The target is L-dopachrome isomerase from Dikarya.

Target sequence: MPFLELLTNATLSREQSKELALSLSKTASEILRKPEALISVRVQANEVLTFAGTHDPCFQLRITSLGNLKPDNTILFSKAFADFLKIKIGVENDRGYIVFSDPGYKGTTGAELWGSKHE

Starting minibinder sequence: DRLRLLRETPDGRYVAYEDKDGRVYIIVEDPDATALAVVEPDGEHVHFFHPTRALAEAAASRIAGAPIN

Backbone model:
């Protein structure tokens, strides 16, 4: 049951925002390997947002998903989402944060999430 | 008081460090950019990109309050 929340100061029309939400939903299904029927996307464009102390184009992307957010997966996911955002809204990957949260990781340390070795 | 190396891939493009509080810093060097993932003890993690590996390592050191080496 992934849900994605995109916040950006990029300027989009209402129609562009609706198109972006649908595109992100389809892309998220492909990246996360989850059925699109389980995905919900929220797009908040035209917001007041800063990054590194300026209003230059930027984003925040929060991704909540169960069971597939190990660090070796999220390294690949974050690159794919950053590439998508650069193509779709023209914001560079160093102008935002991508945050992953898995509620099922409660009580798990970062070292335990990494495992015994990188594979 | 230095970050502890946890893992490194044979090609050195993928490294993980741990600070004294159990936060993990994963640095992934790709041709186009270097990603930094900061993993909290409770499993939430934040990804952001830097133009170079040196910048990603500097950011990790700043967040941790400790040098990598």
């Amino acid at each position: 049951m992934p849900f994605l929340e995109l916040l950006t100061n990029a300027t989009l029309s209402r129609e562009q925002s609706k198109e972006l939400a649908l595109s992100l939903s389809k892309t998220a299904s492909e990246i996360l390997r989850k059925p699109e029927a389980l995905i919900s996307v929220r797009v908040q464009a035209n917001e007041v947002l800063t990054f590194a102390g300026t209003h230059d184009p930027c984003f925040q992307l929060r991704i909540t998903s169960l069971g597939n957010l190990k660090p070796d997966n999220t390294i690949l996911f974050s690159k794919a989402f950053a590439d998508f955002l650069k193509i779709k809204i023209g914001v560079e990957n160093d102008r935002g944060y991508i945050v992953f949260s898995d509620p099922g990781y409660k009580g798990t340390t970062g070292a335990e999430l990494w495992g015994s070795k990188h594979e | 008081d230095r970050l502890r190396l946890l893992r490194e891939t044979p090609d050195g493009r993928y490294v993980a460090y741990e600070d004294k509080d159990g936060r993990v810093y994963i640095i992934v060097e790709d041709p186009d950019a270097t990603a930094l993932a900061v993993v909290e003890p409770d499993g939430e993690h934040v990804h952001f990109f830097h133009p170079t590996r040196a910048l990603a390592e500097a950011a990790a050191s700043r967040i941790a309050g400790a040098p990598i080496n």

All structures and outcomes here come from computational predictions of the binding interface, not from measurements.

Round one makes two replacements in the binder, Glu40 to Met and Phe48 to Met, for a large predicted gain. Met48 rests against the target's Tyr97, as the phenylalanine did, while position 40 only grazes the target either way. Elsewhere, the binder's Leu6 meets the target's Trp114, and new hydrogen bonds reach Trp114 and Gly110. Flexible methionines may let the binder settle more comfortably, though neither can be credited alone. This design becomes the incumbent, the running best on which further replacements are made.

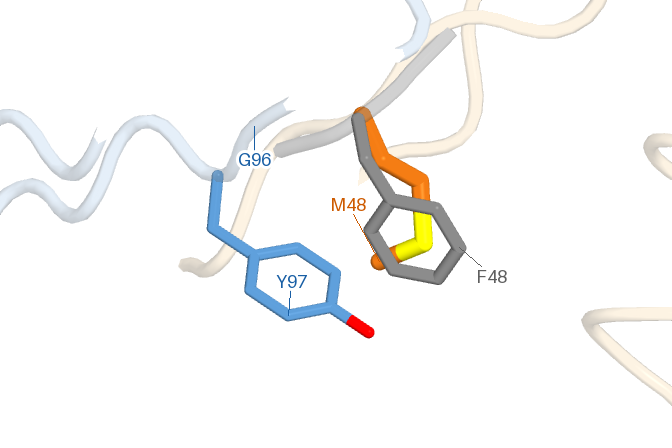
Phe48 to Met beside the target's Gly96 and Tyr97, with the old side chain in gray, the new one in orange and target residues in blue. In every panel, a dashed line is a polar contact in that particular model; only those that persist from model to model count as bonds in the text.

Round two changes the binder's Phe49 to Gln, and the predicted effect is strongly negative. The phenylalanine ring lies across the target's Ser78, Lys79 and Ala82, all on a helix, and reaches Asn93 in a loop. Glutamine keeps only the Asn93 contact. A narrower, polar side chain seems a poor cover for this helical surface, and Phe49 stays.

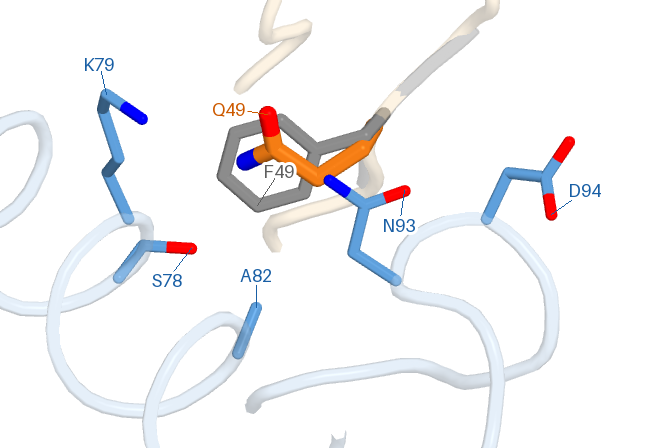
Phe49 to Gln, with the target's Ser78, Lys79, Ala82, Asn93 and Asp94.

Round three combines Leu6 to Phe, Ala16 to Leu and Phe49 to Ile. The result is a large predicted loss, and the incumbent stands. The binder cannot be placed reliably on the target, so there are no new contacts to read. In the incumbent, Leu6 and Ala16 both touch the target's Trp114. Enlarging both might crowd it just as the ring at position 49 is removed, but that is conjecture.

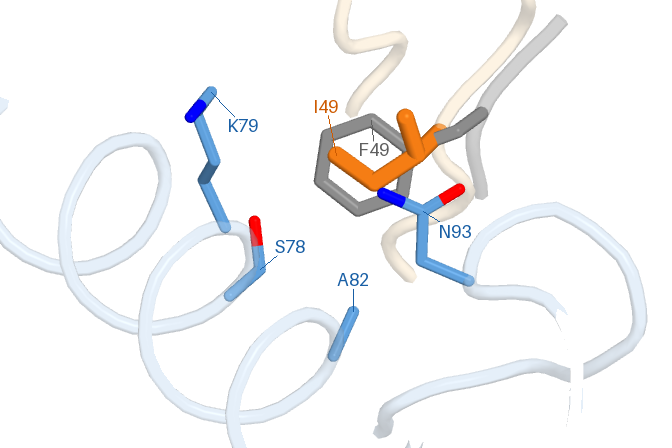
Phe49 to Ile, shown with the target's Ser78, Lys79, Ala82 and Asn93.

In round four, Ala16 to Gly, Val39 to Ala and His45 to Asn are together expected to hurt. Gly16 only brushes the target's Trp114, and Ala39 gives up most of the valine's contact with the target's Pro71, Gly110 and Leu113. Asn45 preserves the histidine's hydrogen bonds but no longer nestles against the target's Lys70, Pro71, Phe100 or Leu113. All three side chains shrink, so thinner packing is a plausible cause. None is kept.

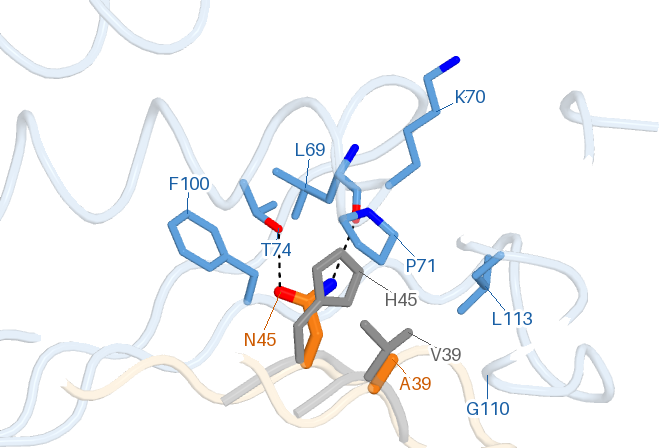
His45 to Asn and Val39 to Ala among target residues including Leu69, Pro71, Thr74, Phe100 and Leu113.

Round five brings Val28 to Met, Gly43 to Lys and His45 to Met, with a strongly negative predicted effect. Position 28 touches the target's Ile75 as before. Lys43 reaches the target's Tyr105 but loses the glycine's backbone hydrogen bond to Asp102. Met45 still occupies its site, yet cannot reproduce the histidine's hydrogen bonds to the target's Thr74 and the backbone of Leu69. Trading these polar links for nonpolar contact may be the cost, and the set is dropped.

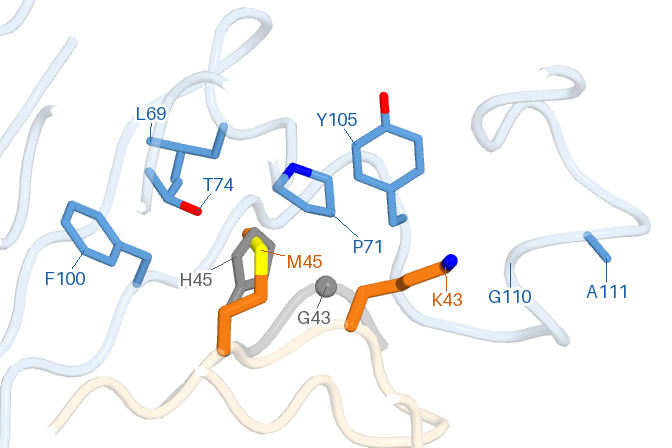
His45 to Met and Gly43 to Lys, with target residues including Leu69, Thr74, Phe100 and Tyr105.

Round six tries Glu44 to Tyr and Phe49 to Tyr, giving a predicted loss. Tyr44 lies against the target's Val99 and Ser101 but has no charge to sustain the glutamate's salt bridge with Arg62. Tyr49 hydrogen-bonds to the backbone of the target's Lys79, while its packing shifts off the helix to Asn93 and Asp94. Either change could be responsible, so the pair does not show whether tyrosine alone is tolerated at 49. The incumbent is unchanged.

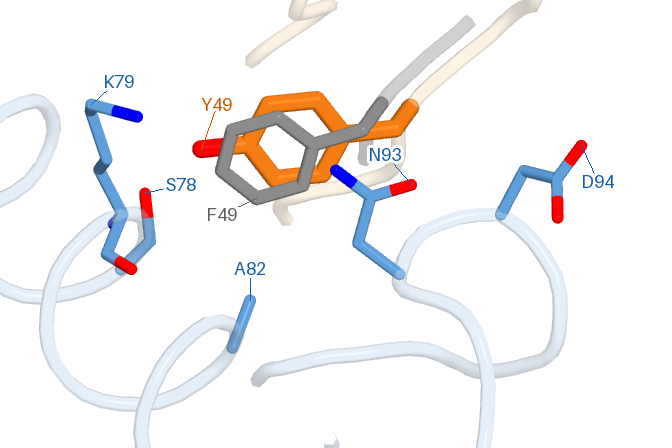
Phe49 to Tyr near the target's Ser78, Lys79, Ala82, Asn93 and Asp94.

Round seven tests Phe49 to Ile by itself, and it is expected to hurt badly. Isoleucine touches the target's Lys79, Asn93 and Asp94 but misses Ser78 and Ala82, which glutamine also failed to reach. Being hydrophobic is apparently not enough here. A short, branched side chain probably cannot span the helix as a flat ring does, and the phenylalanine remains.

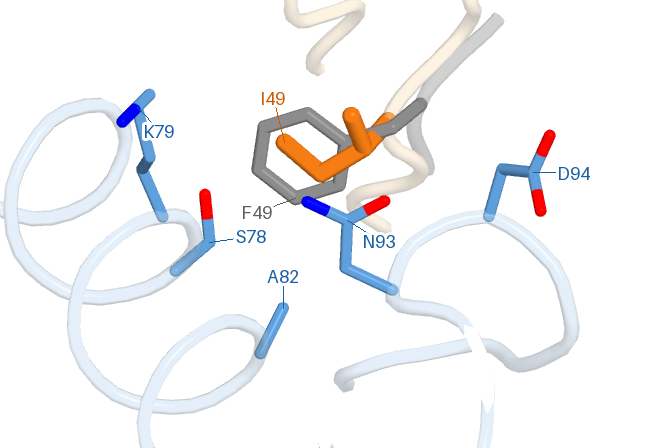
Phe49 to Ile alongside the target's Ser78, Lys79, Ala82, Asn93 and Asp94.

In round eight, Val46 to Ile leaves the prediction essentially unchanged. The valine touches Tyr97 and Val99 on a target strand, whereas isoleucine touches only Val99. Both are beta-branched residues that suit a strand, which may be why the swap matters so little despite the lost contact. The incumbent keeps Val46.

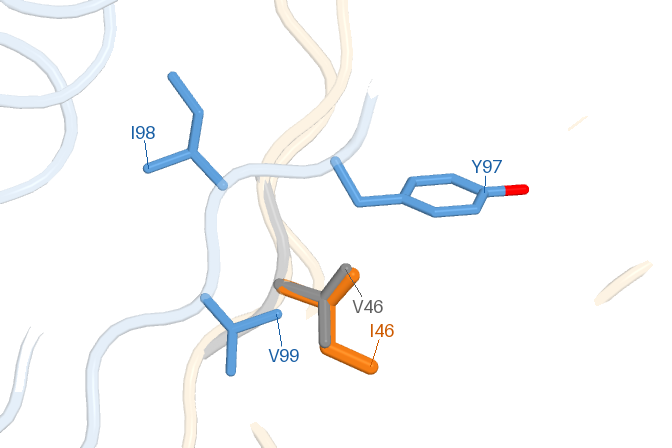
Val46 to Ile beside the target's Tyr97, Ile98 and Val99.

Round nine makes the replacements Gly43 to Ile, His45 to Val and Phe49 to Ser. A large predicted loss follows, and the modelled complex is too uncertain to interpret. All three positions lie on the binder strand that pairs with the target's backbone. Valine cannot make the histidine's side-chain hydrogen bonds, and serine is far smaller than phenylalanine, so several anchors may be failing at once. The variant is set aside.

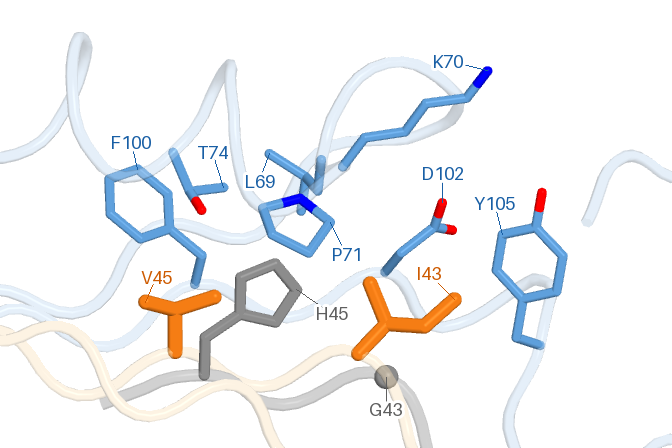
His45 to Val and Gly43 to Ile, with target residues including Leu69, Thr74, Phe100, Asp102 and Tyr105.

Round ten changes His45 to Gln, and the predicted effect is strongly positive. Glutamine keeps the hydrogen bonds to the target's Thr74 and Leu69 backbone, along with the backbone pairing to Phe100, while shedding contact with Lys70, Pro71 and Leu113. Elsewhere a few contacts lapse, but the target's Asp72 gains a salt bridge from the binder's Arg7 and a hydrogen bond from its Tyr14. Glutamine is more flexible than histidine and longer than asparagine, so it may hold the same polar partners while letting the binder sit better. Gln45 joins the incumbent.

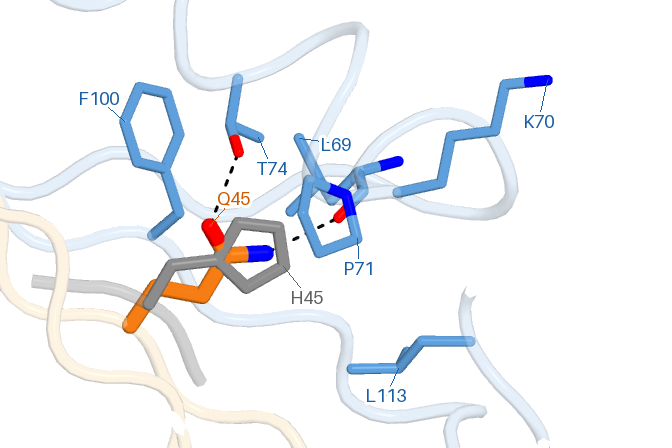
His45 to Gln among the target's Leu69, Lys70, Pro71, Thr74, Phe100 and Leu113.

Round eleven pairs Glu44 to Ile with Gln45 to Leu, which is expected to hurt. Ile44 loses the salt bridge to the target's Arg62 and only skims the strand nearby. Leu45 retains the backbone pairing and touches the target's Pro71, Thr74 and Phe100, but its side chain makes no hydrogen bonds. This stretch seems to prefer polar partners, although the two effects cannot be separated. Glu44 and Gln45 stay.

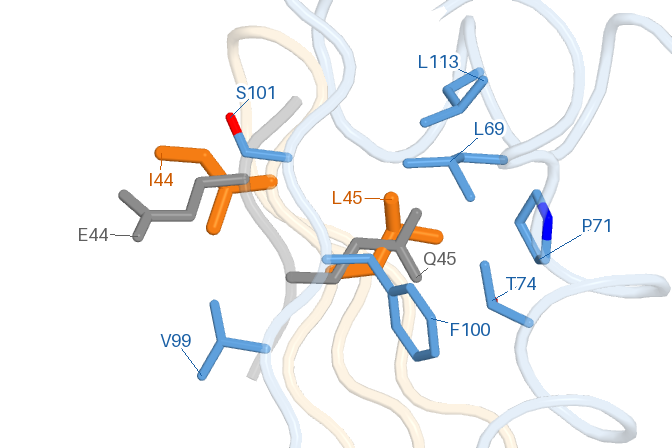
Gln45 to Leu and Glu44 to Ile, with target residues including Pro71, Thr74, Val99, Phe100 and Ser101.

In round twelve, Leu6 to Phe, Ala37 to Lys and Asp42 to Pro produce a large predicted loss. Position 6 moves from the target's Gly110 to Trp114, Lys37 finds no stable partner, and Pro42 meets the target's Thr108. Meanwhile, the binder's Ile26 and His47 both lose touch with the target's Ile75. Uncovering that hydrophobic side chain may outweigh the new contacts, and none of the replacements is carried forward.

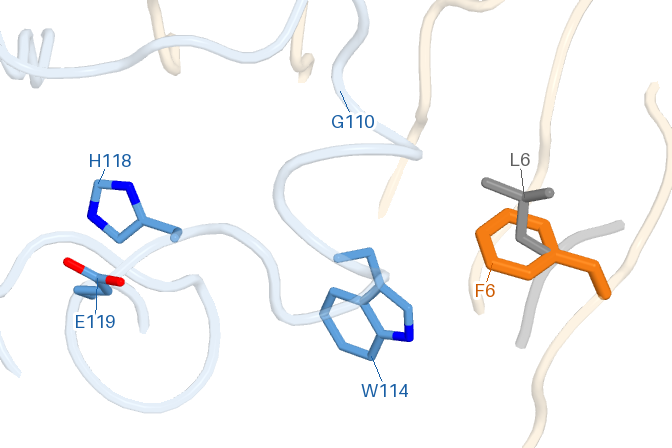
Leu6 to Phe with the target's Gly110, Trp114, His118 and Glu119.

Round thirteen tries Leu6 to Glu and Pro51 to Leu, and the predicted effect is sharply negative. Leu6 touches the target's Gly110 and Pro51 grazes its Asp94, but neither new side chain holds a lasting contact. The binder's Ile26 again leaves the target's Ile75, although its Tyr14 moves in. These modest shifts do not fully explain so large a loss. The incumbent holds.

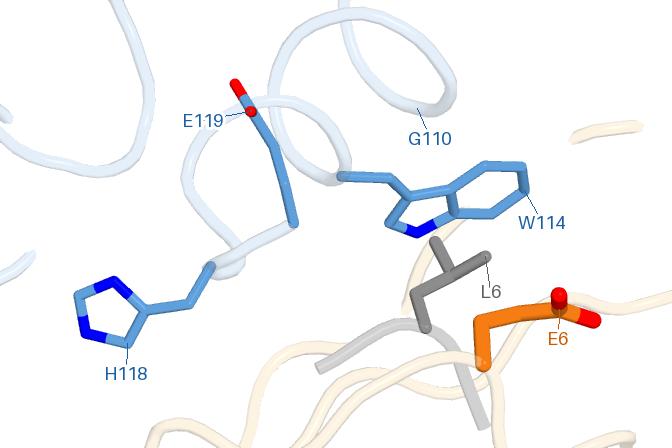
Leu6 to Glu with the target's Gly110, Trp114, His118 and Glu119.

Round fourteen combines Leu5 to Tyr, Asp42 to Ser and Phe49 to Ile, a set expected to hurt greatly. Tyr5 and Ser42 make only glancing contact with the target. Ile49 once more misses the target's Ser78 and Ala82, and since that replacement caused a large predicted loss alone in round seven, it is the likeliest cause here. The incumbent stays as it is.

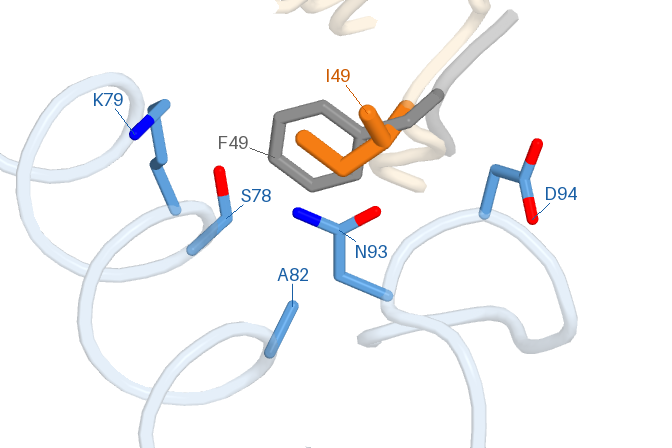
Phe49 to Ile, drawn with the target's Ser78, Lys79, Ala82, Asn93 and Asp94.

Round fifteen makes the replacements Ile26 to Tyr, Asp30 to Phe and Asp42 to Ser, which are expected to help. Tyr26 keeps contact with the target's Pro71 and Ile75 while letting go of Trp114. Where Asp30 scarcely reached the target's Lys79, Phe30 lies against Ile75, Leu76 and Lys79. Ser42 remains peripheral. Fuller coverage of the helix probably explains the gain, even though the binder's Asp32 now sits near the like-charged Asp83 of the target. No single replacement can be credited, and all three enter the incumbent.

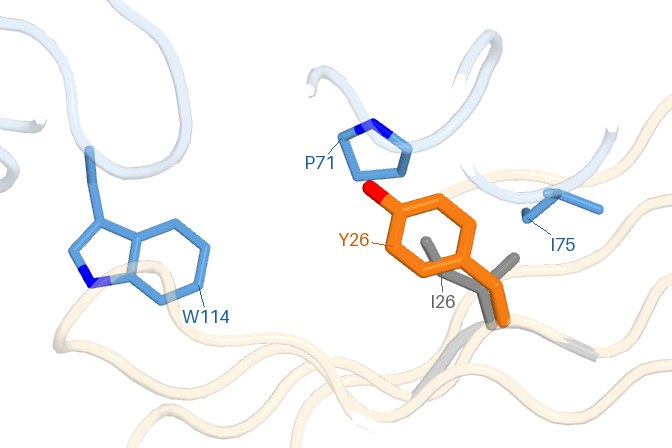
Ile26 to Tyr beside the target's Pro71, Ile75 and Trp114.

Round sixteen changes Val24 to Ile, with a roughly neutral predicted effect. The valine rests against the target's Trp114, while isoleucine, despite its extra carbon, only brushes it. Close packing here seems to matter little, and Val24 is retained.

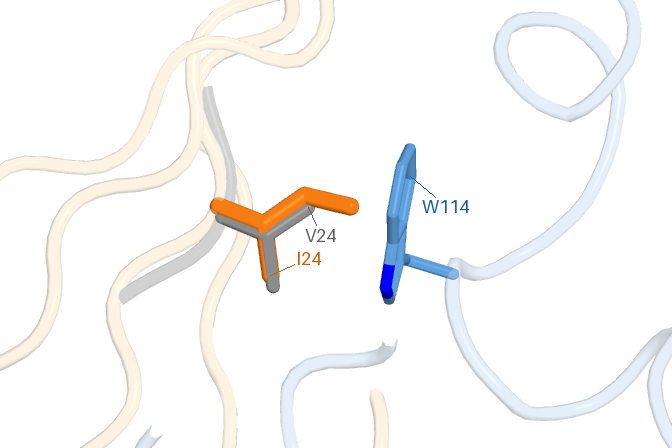
Val24 to Ile next to the target's Trp114.

The best design overall is the one from round fifteen, with a large predicted gain over the start and a confidently modelled interface. It carries Ile26 to Tyr, Asp30 to Phe, Glu40 to Met, Asp42 to Ser, His45 to Gln and Phe48 to Met.

Final sequence: DRLRLLRETPDGRYVAYEDKDGRVYYIVEFPDATALAVVMPSGEQVHMFHPTRALAEAAASRIAGAPIN

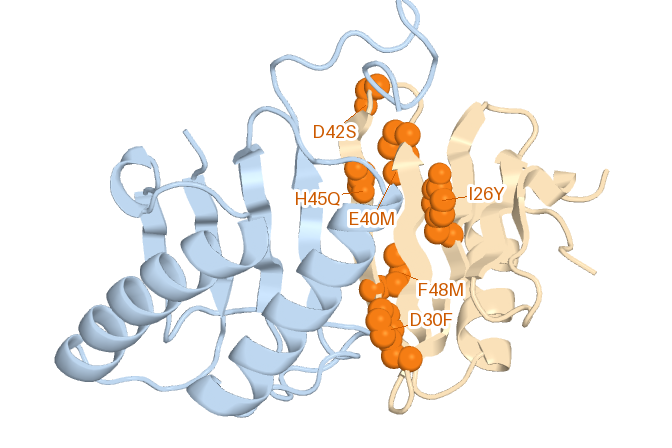
The whole final complex, with the target in pale blue, the binder in pale orange and side chains that differ from the start as orange spheres.

Against this target, the predictions favor a binder strand that pairs with the backbone of the target's Ile98 and Phe100, through binder positions 47 and 45. The clearest side-chain preferences lie on that strand: phenylalanine at 49 to span the target's Ser78, Lys79 and Ala82, and glutamine at 45 to hydrogen-bond with its Leu69 and Thr74. Position 46 accepts valine or isoleucine.

With less certainty, because the replacements came in groups, the predictions also favor glutamate at 44 opposite the target's Arg62, methionine at 48 against its Tyr97, and aromatic rings at 26 and 30 around its Ile75. They argue against small, branched or polar residues at 49, nonpolar residues at 45, shrinking several interface side chains at once, and changes that pull the binder away from the target's Ile75.